Designing a minibinder against profilin

A phenylalanine on one of profilin's helices marks the site in this study, its aromatic ring lying beside a sheet that carries both oily and charged side chains. Profilin is a small actin-binding protein, and the binder is a 63-residue miniprotein with three helices. All structures and outcomes here come from computation, and none from a binding experiment.

Target sequence: MSWQSYVDNLMADGSCQDAAIVGYTDAKYVWASSEGGTFSGITADEIDVIVGKDREAFFTNGLTLGKKKCSVIRDSLPLDGDWTMDIRTKSQGGEPTYNVSVGRAGKVLVLVMGKEGVHGGGLNKKAYSMAKYLRDSGF

Starting binder: QPLFVEVEDLLDFFGTPEAVLKHLAGIYARAERNGVMSPAQKERLLAHIEELRRQSEERRRQQ

Predicted structure:
């Protein structure tokens, strides 16, 4: 229940179409997400790509989130004080693409996906701020 | 393909060709040091950098 409240908080201003809290240590799965969104399908293998030591391959190969193909724009996930990664969905049938940002806390990742036209910089700040709050809280 | 991401998406995110060029130069430098980029991938990345350099020059000329 309380993890869903963090998802609800991320969604509250209407800028995001999806949000999730995802474990990346021992509890490597989605803890909470928007109902019916793409993030609910994130797998342990997809989490491993995001937090893995190989910080290069995804720039050329992309990655997936809930089987949705994405490209990586910028990676600062390992960088102390930043702990963010910026991602863009790929179009598979002429549909719009969306910015996604990941913030890394101590045990969880915060993911947000913007609605069409929502700029990545605002999403980066949103992911960073929630991840910092959770990190400072012991998560 | 060296950058799976579209040039338009990079410009949208970073705002200017100069910022995109700085970002791409960092990726290229790391890939070259680590030996993880094929000749074809290097060629495509350099072509993206050259295209952005041209756009940057055009933008500066119009100021």
């Amino acid at each position: 229940m309380s993890w869903q409240s963090y998802v609800d908080n991320l969604m509250a201003d209407g800028s995001c179409q999806d949000a999730a809290i995802v474990g990346y240590t021992d509890a490597k799965y989605v803890w909470a997400s928007s109902e019916g969104g793409t993030f609910s399908g994130i797998t342990a293998d997809e989490i491993d790509v995001i937090v893995g030591k190989d910080r290069e391959a995804f720039f050329t190969n992309g990655l997936t989130l809930g089987k949705k193909k994405c490209s990586v724009i910028r990676d600062s996930l390992p960088l102390d004080g930043d702990w963010t990664m910026d991602i863009r969905t790929k179009s598979q049938g002429g549909e719009p693409t969306y910015n996604v940002s990941v913030g890394r806390a101590g045990k969880v990742l915060v993911l947000v996906m913007g609605k069409e036209g929502v700029h990545g910089g605002g999403l980066n700040k949103k992911a960073y701020s929630m991840a910092k709050y959770l990190r400072d809280s012991g998560f | 393909q060296p950058l799976f991401v579209e040039v338009e998406d990079l410009l949208d995110f970073f705002g200017t060709p100069e910022a995109v060029l700085k970002h791409l130069a960092g990726i290229y430098a790391r890939a070259e040091r680590n030996g993880v980029m094929s000749p074809a991938q290097k060629e495509r990345l350099l072509a993206h950098i050259e295209e952005l350099r041209r756009q940057s020059e055009e933008r500066r000329r119009q100021q």

That phenylalanine is the target's Phe59. In the starting model, the binder's N-terminal loop runs past it toward the target's Lys90. The binder's first helix faces the target's Ile73, Arg88 and His119, while its second reaches Phe59 and Glu56. Every replacement below is in the binder, and each mutant is compared with the incumbent, the best design so far.

1. What happens when F4Y in the N-terminal loop joins F13V in the first helix and H23Y in the second? The mutant is predicted to bind far more weakly, and it has no reliable placement on profilin. The binder's Phe4 lay along the target's Phe59 to Gly62, Phe13 rested on Ile73 and its neighbors, and His23 hydrogen-bonded to the Ile73 backbone. Valine covers much less surface than phenylalanine, and both tyrosines need extra room, so any of the three could be responsible.

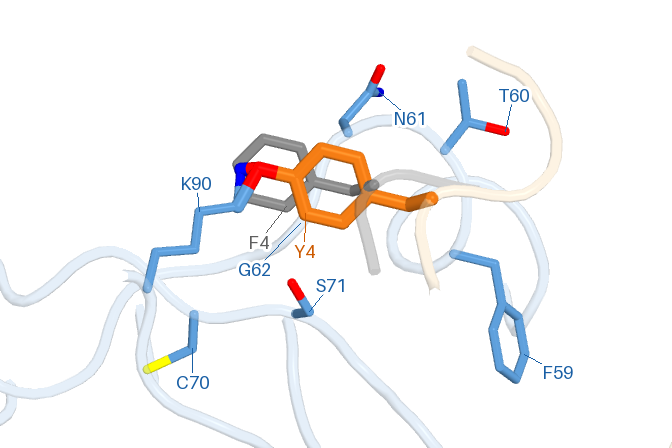
F4Y near the target's Phe59, Thr60 and Lys90, with the old side chain in gray, the new one in orange and target residues in blue. These views use one predicted model apiece and draw its polar contacts as dashes; a bond that most other predictions lack is treated as absent in the text.

2. How does the binder respond to P2E in the N-terminal loop, with I27R and A31T in the second helix? Predicted binding is about the same. The binder's Arg27 keeps isoleucine's contact with the target's Phe59 and adds a salt bridge to Glu56, as suits a long carbon stem with a charged tip. Positions 2 and 31 only graze profilin, before and after. The new bridge brings no net gain in this combination.

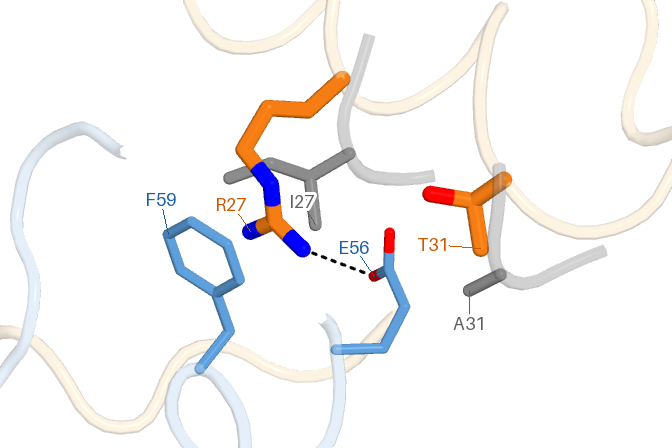
I27R and A31T beside the target's Glu56 and Phe59.

3. What does F13M, in the first helix, do alone? It is computed to be strongly unfavorable, leaving no trustworthy model of the complex. The binder's Phe13 sat against the target's Ile73, Arg74, Asp86 and Gly120, with a backbone hydrogen bond to His119. Methionine is also hydrophobic, but it is narrow and flexible, which suggests that this patch needs the broad, rigid face of a ring.

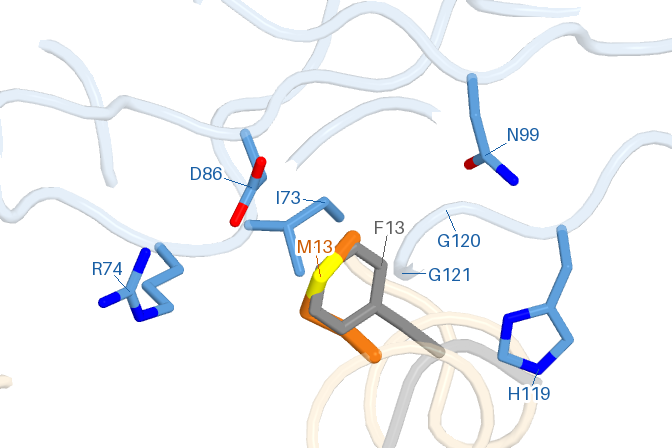
F13M among the target's Ile73, Arg74, Asp86, His119 and Gly120.

4. And P2F, near the binder's N-terminus? The calculation finds essentially no difference. Proline only brushed the target's Thr60, whereas phenylalanine settles against it. A small polar residue at the rim probably offers a ring too little hydrophobic surface to matter.

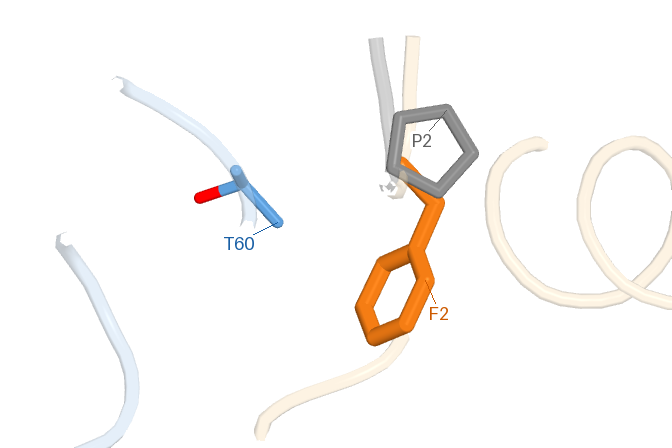
P2F next to the target's Thr60.

5. What about P2E and I27R with R33Q in the second helix? This mutant is predicted to bind more tightly and becomes the incumbent, carrying all three replacements forward. The binder's Glu2 skims the target's Thr60, Arg27 touches Phe59 without the salt bridge, and position 33 makes no lasting contact as either residue. The N-terminal loop shifts, however. The binder's Leu3 takes over from Phe4 against the target's Asn61 and Gly62, and a backbone hydrogen bond from Leu3 to Thr60 replaces the one from Phe4 to Phe59. That shift may explain the gain, but no single replacement can be credited.

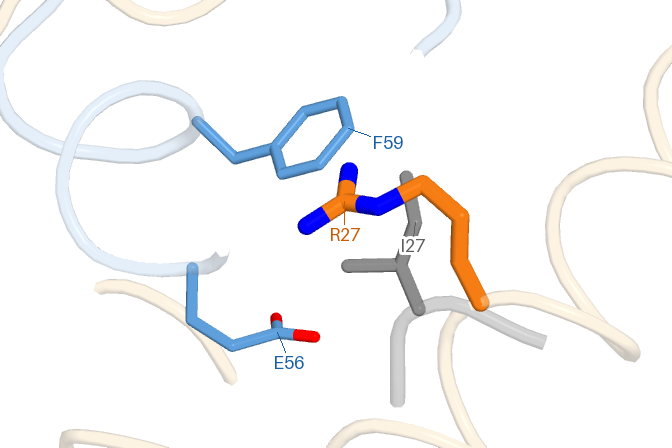
I27R beside the target's Glu56 and Phe59.

6. How do D9L and F13L in the first helix fare with V36I in the loop after the second? The mutant is expected to be a much weaker binder, with no dependable docking. The binder's Asp9 formed a salt bridge with the target's Arg88, which leucine cannot do. Leu13 gives up the ring over the target's Ile73, and Ile36 enlarges a residue that touched Glu56. The first two are plausible causes, though their effects cannot be separated.

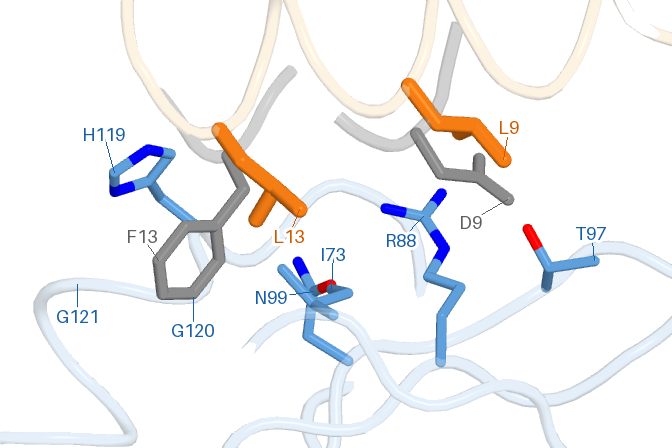
F13L and D9L, laid onto the earlier design's pose, near the target's Ile73, Arg88 and His119.

7. What follows from L3W in the N-terminal loop, D12L in the first helix and H23W in the second? Together they are predicted to impair binding severely, and the binder's position becomes uncertain. Its Leu3 nestled by the target's Asn61, Gly62, Lys69 and Lys90, Asp12 paired with Arg88, and His23 touched Arg74 while bonding to the Ile73 backbone. The tryptophans may crowd these spots, and leucine removes a charge partner for Arg88.

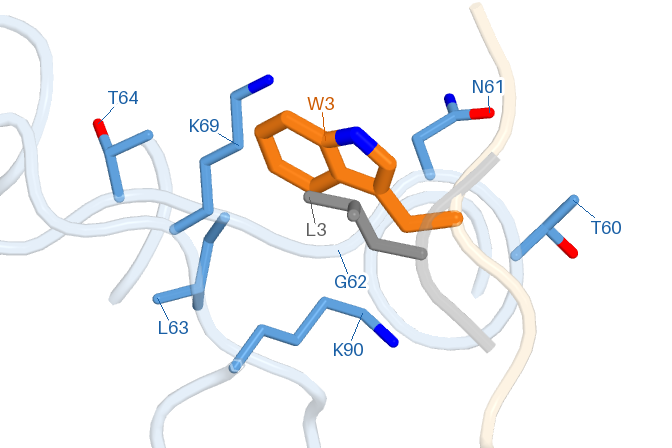
L3W near the target's Thr60, Asn61, Gly62, Lys69 and Lys90.

8. What comes of V5T, A31T and V36E, spread over two loops and the second helix? The calculation strongly disfavors them and cannot place the binder with confidence. Its Val5 touched the target's Ser71, while Ala31 lay at the fringe of Glu56 and Val36 rested against it. Glutamate at position 36 could repel that acidic residue, but the two threonines may also contribute.

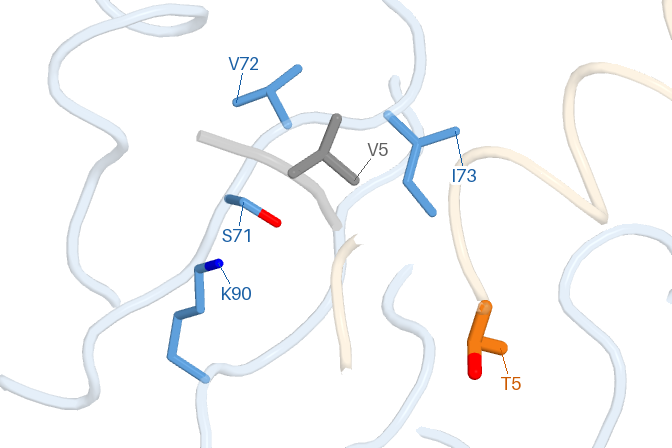
V5T, laid onto the earlier design's pose, near the target's Ser71, Val72 and Ile73.

9. How about Q1W and V5T in the N-terminal loop, with D9E in the first helix? Much weaker binding is predicted, and no credible complex emerges. The binder's Gln1 had only glancing contact with the target's Asn61 and Lys69, and Val5 lay on Ser71. Glu9 keeps the charge that paired with the target's Arg88, but its extra length may misplace it. V5T recurs from the previous mutant, again with other replacements, so its own effect is unknown.

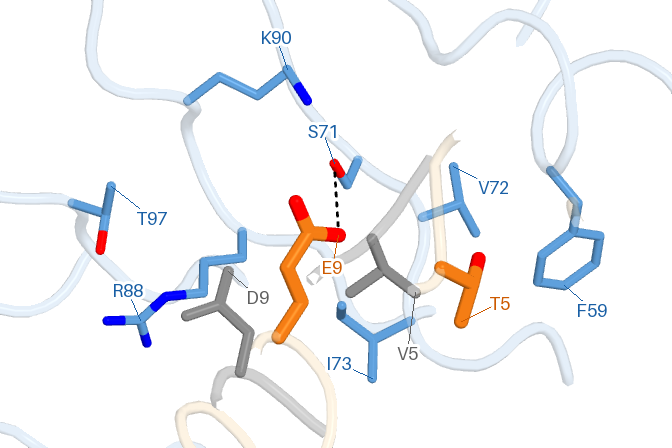
D9E and V5T near the target's Ser71, Ile73, Arg88 and Lys90.

10. What is the effect of Q1N and L3I in the N-terminal loop, plus L10F in the first helix? The set is computed to be highly unfavorable, with no well-defined binding position. The binder's Gln1 and Leu10 only just reached profilin, Leu10 at Ile73, whereas Leu3 held a backbone hydrogen bond to the target's Thr60. Isoleucine branches close to the backbone and might disturb that bond, or the ring at position 10 might not fit.

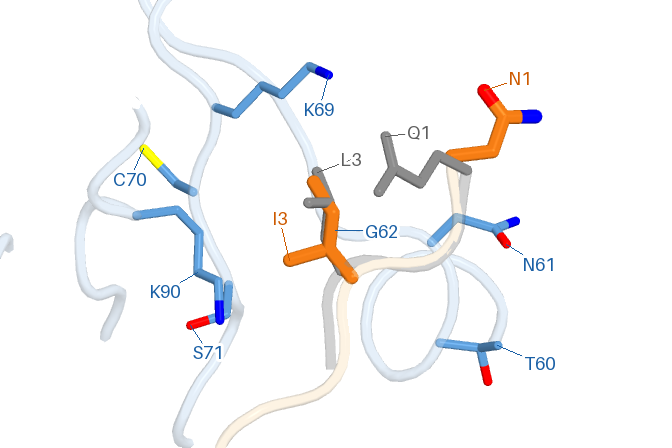
L3I and Q1N near the target's Thr60, Asn61, Gly62 and Lys69.

11. What does S56T do in the binder's third helix? It is predicted to improve binding greatly, and the mutant becomes the incumbent. Neither serine nor threonine makes sustained contact with profilin here, so local contacts do not explain the result. Elsewhere, the binder's Glu2 settles on the target's Thr60, Arg27 forms a salt bridge to Glu56, and Met37 replaces Val36 against Glu56. The binder's Val5 leaves the target's Ser71. The added methyl group may subtly alter how the binder's helices sit.

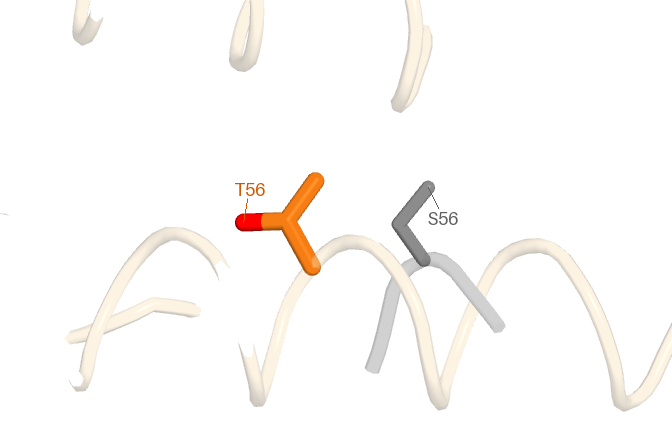
S56T, with the old binder laid onto the new pose and no target residue close enough to be drawn.

12. How does this incumbent take F13M, A31T and V36I? The mutant is expected to be a far weaker binder, and its placement is unreliable. The binder's Val36 no longer had a regular partner on profilin, and Ala31 merely skirted the target's Glu56. Losing the Phe13 ring over the target's Ile73 and Gly120 could be enough, as mutant 3 suggests.

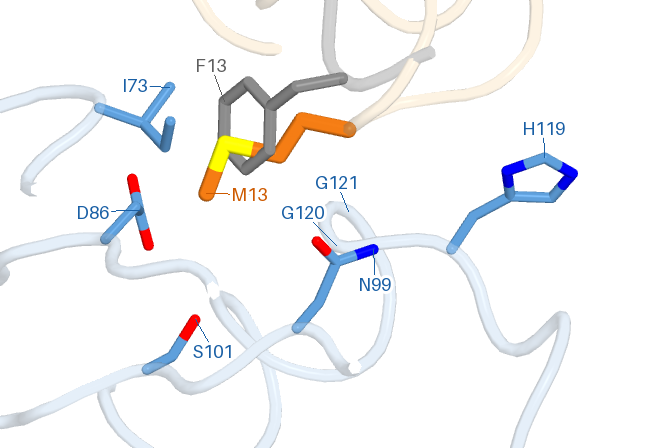
F13M near the target's Ile73, Asp86, His119 and Gly120.

13. What if F13M and A31T come with E50R in the third helix instead? Again the calculation strongly disfavors the mutant and yields no convincing complex. The binder's Glu50 had no persistent contact with profilin, so the charge reversal removes no established pairing there. The replacements shared with mutant 12 are likelier causes, and the effect of E50R remains unresolved.

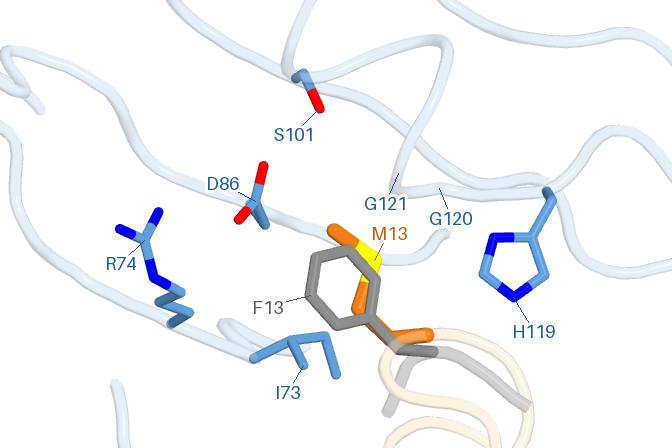
F13M beside the target's Ile73, Arg74, Asp86 and Gly120.

14. What does A31T do by itself? It is predicted to weaken binding substantially. Alanine lightly touched the target's Glu56, and threonine loses even that. The N-terminal loop also slips back toward its starting arrangement. The binder's Phe4 regains the target's Phe59, Asn61 and Gly62, while Leu3 loses Asn61 and its hydrogen bond to Thr60, and Glu2 leaves Thr60. Threonine is less comfortable in a helix than alanine and may unsettle this fit. Mutant 2 carried it with no net loss, so its cost seems to depend on the surrounding sequence.

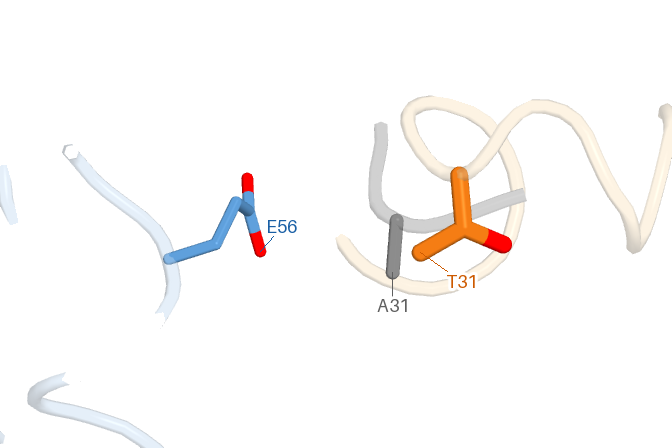
A31T near the target's Glu56.

15. Where do F4H, D12S and R30A leave the binder? It is predicted to bind much more weakly, without a secure position on profilin. Its Phe4 touched the target's Thr60 and made a backbone hydrogen bond to Lys90, Asp12 paired with Arg88, and Arg30 lay against Glu56. Histidine is more polar than phenylalanine, and the other two replacements remove complementary charges, so the loss may be shared.

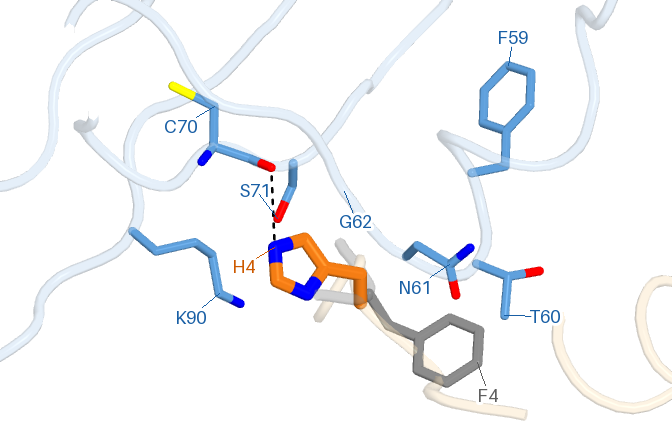
F4H near the target's Phe59, Thr60 and Lys90.

16. What does F13M alone do to the present incumbent? It is computed to be very unfavorable. This time the complex can be read: the binder's Met13 still touches the target's Asp86 and Gly120, but loses Ile73, Arg74 and the backbone hydrogen bond to His119. The binder's Asp12 also loses its bond to His119, Leu3 leaves Lys90, and Arg27 parts from Glu56. The ring therefore seems to span the patch and help position the rest of the binder.

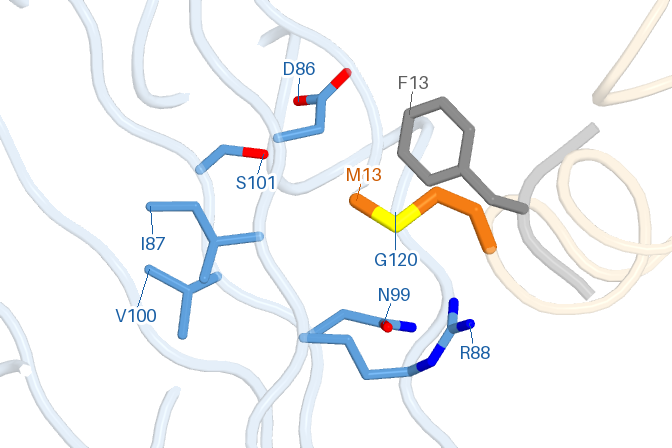
F13M near the target's Asp86, Arg88, Asn99 and Gly120.

17. What about R27M in the second helix? Predicted binding is effectively unchanged, and the incumbent stays. Methionine keeps the contact with the target's Phe59 but gives up the salt bridge to Glu56. Isoleucine, arginine and methionine all bring a carbon chain to that ring, which suggests that the charge is optional.

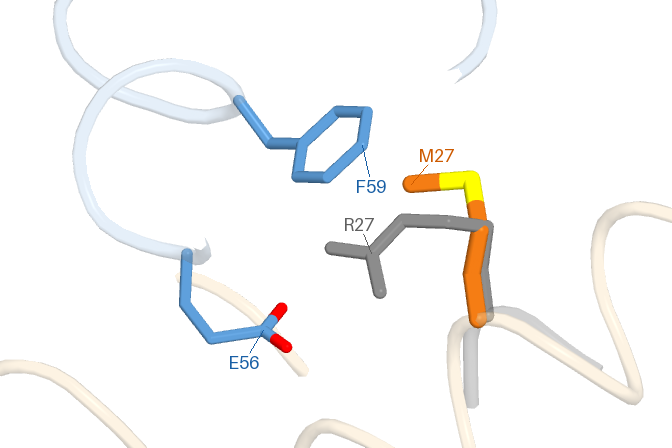
R27M beside the target's Glu56 and Phe59.

The best design overall is mutant 11, carrying P2E, I27R, R33Q and S56T. Its interface is modelled with confidence, and it is predicted to bind far more tightly than the starting design.

Final binder: QELFVEVEDLLDFFGTPEAVLKHLAGRYARAEQNGVMSPAQKERLLAHIEELRRQTEERRRQQ

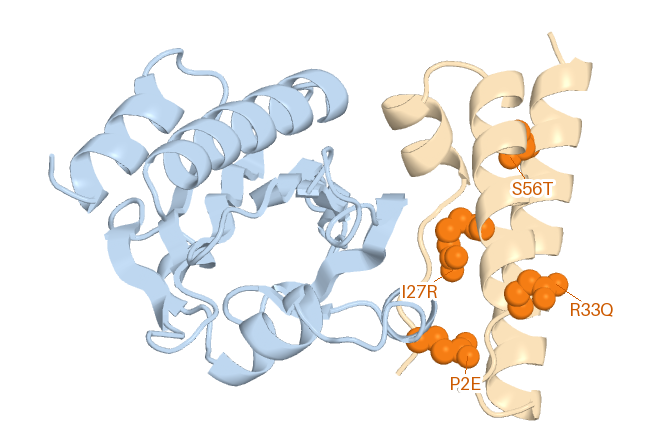
The final complex, with profilin in pale blue, the binder in pale orange and the side chains that differ from the start as orange spheres.

What does this site on profilin want? Most clearly, the predictions favor phenylalanine at binder position 13, spanning the target's Ile73, Arg74, Asp86 and Gly120. The final model flanks it with the binder's Phe14 and His23 at the target's Ile73 and Arg74, and with the acidic Asp9 and Asp12 at Arg88. In the binder's N-terminal loop, Leu3 and Phe4 supply hydrophobic contact and backbone hydrogen bonds to the target's Thr60 and Lys90, and Glu6 pairs with Lys90. Where these supporting residues were replaced, it was always in combination, so their individual needs are less certain.

Against the target's Phe59, the predictions accept either arginine or methionine at binder position 27, and position 2 is also permissive. They favor keeping the binder's Ala31 and Thr56, although neither makes much direct contact. They argue against methionine at position 13 and against threonine at position 31 in the final design. More tentatively, they discourage removing the acids that face the target's Arg88 or adding bulk at binder positions 3 and 23.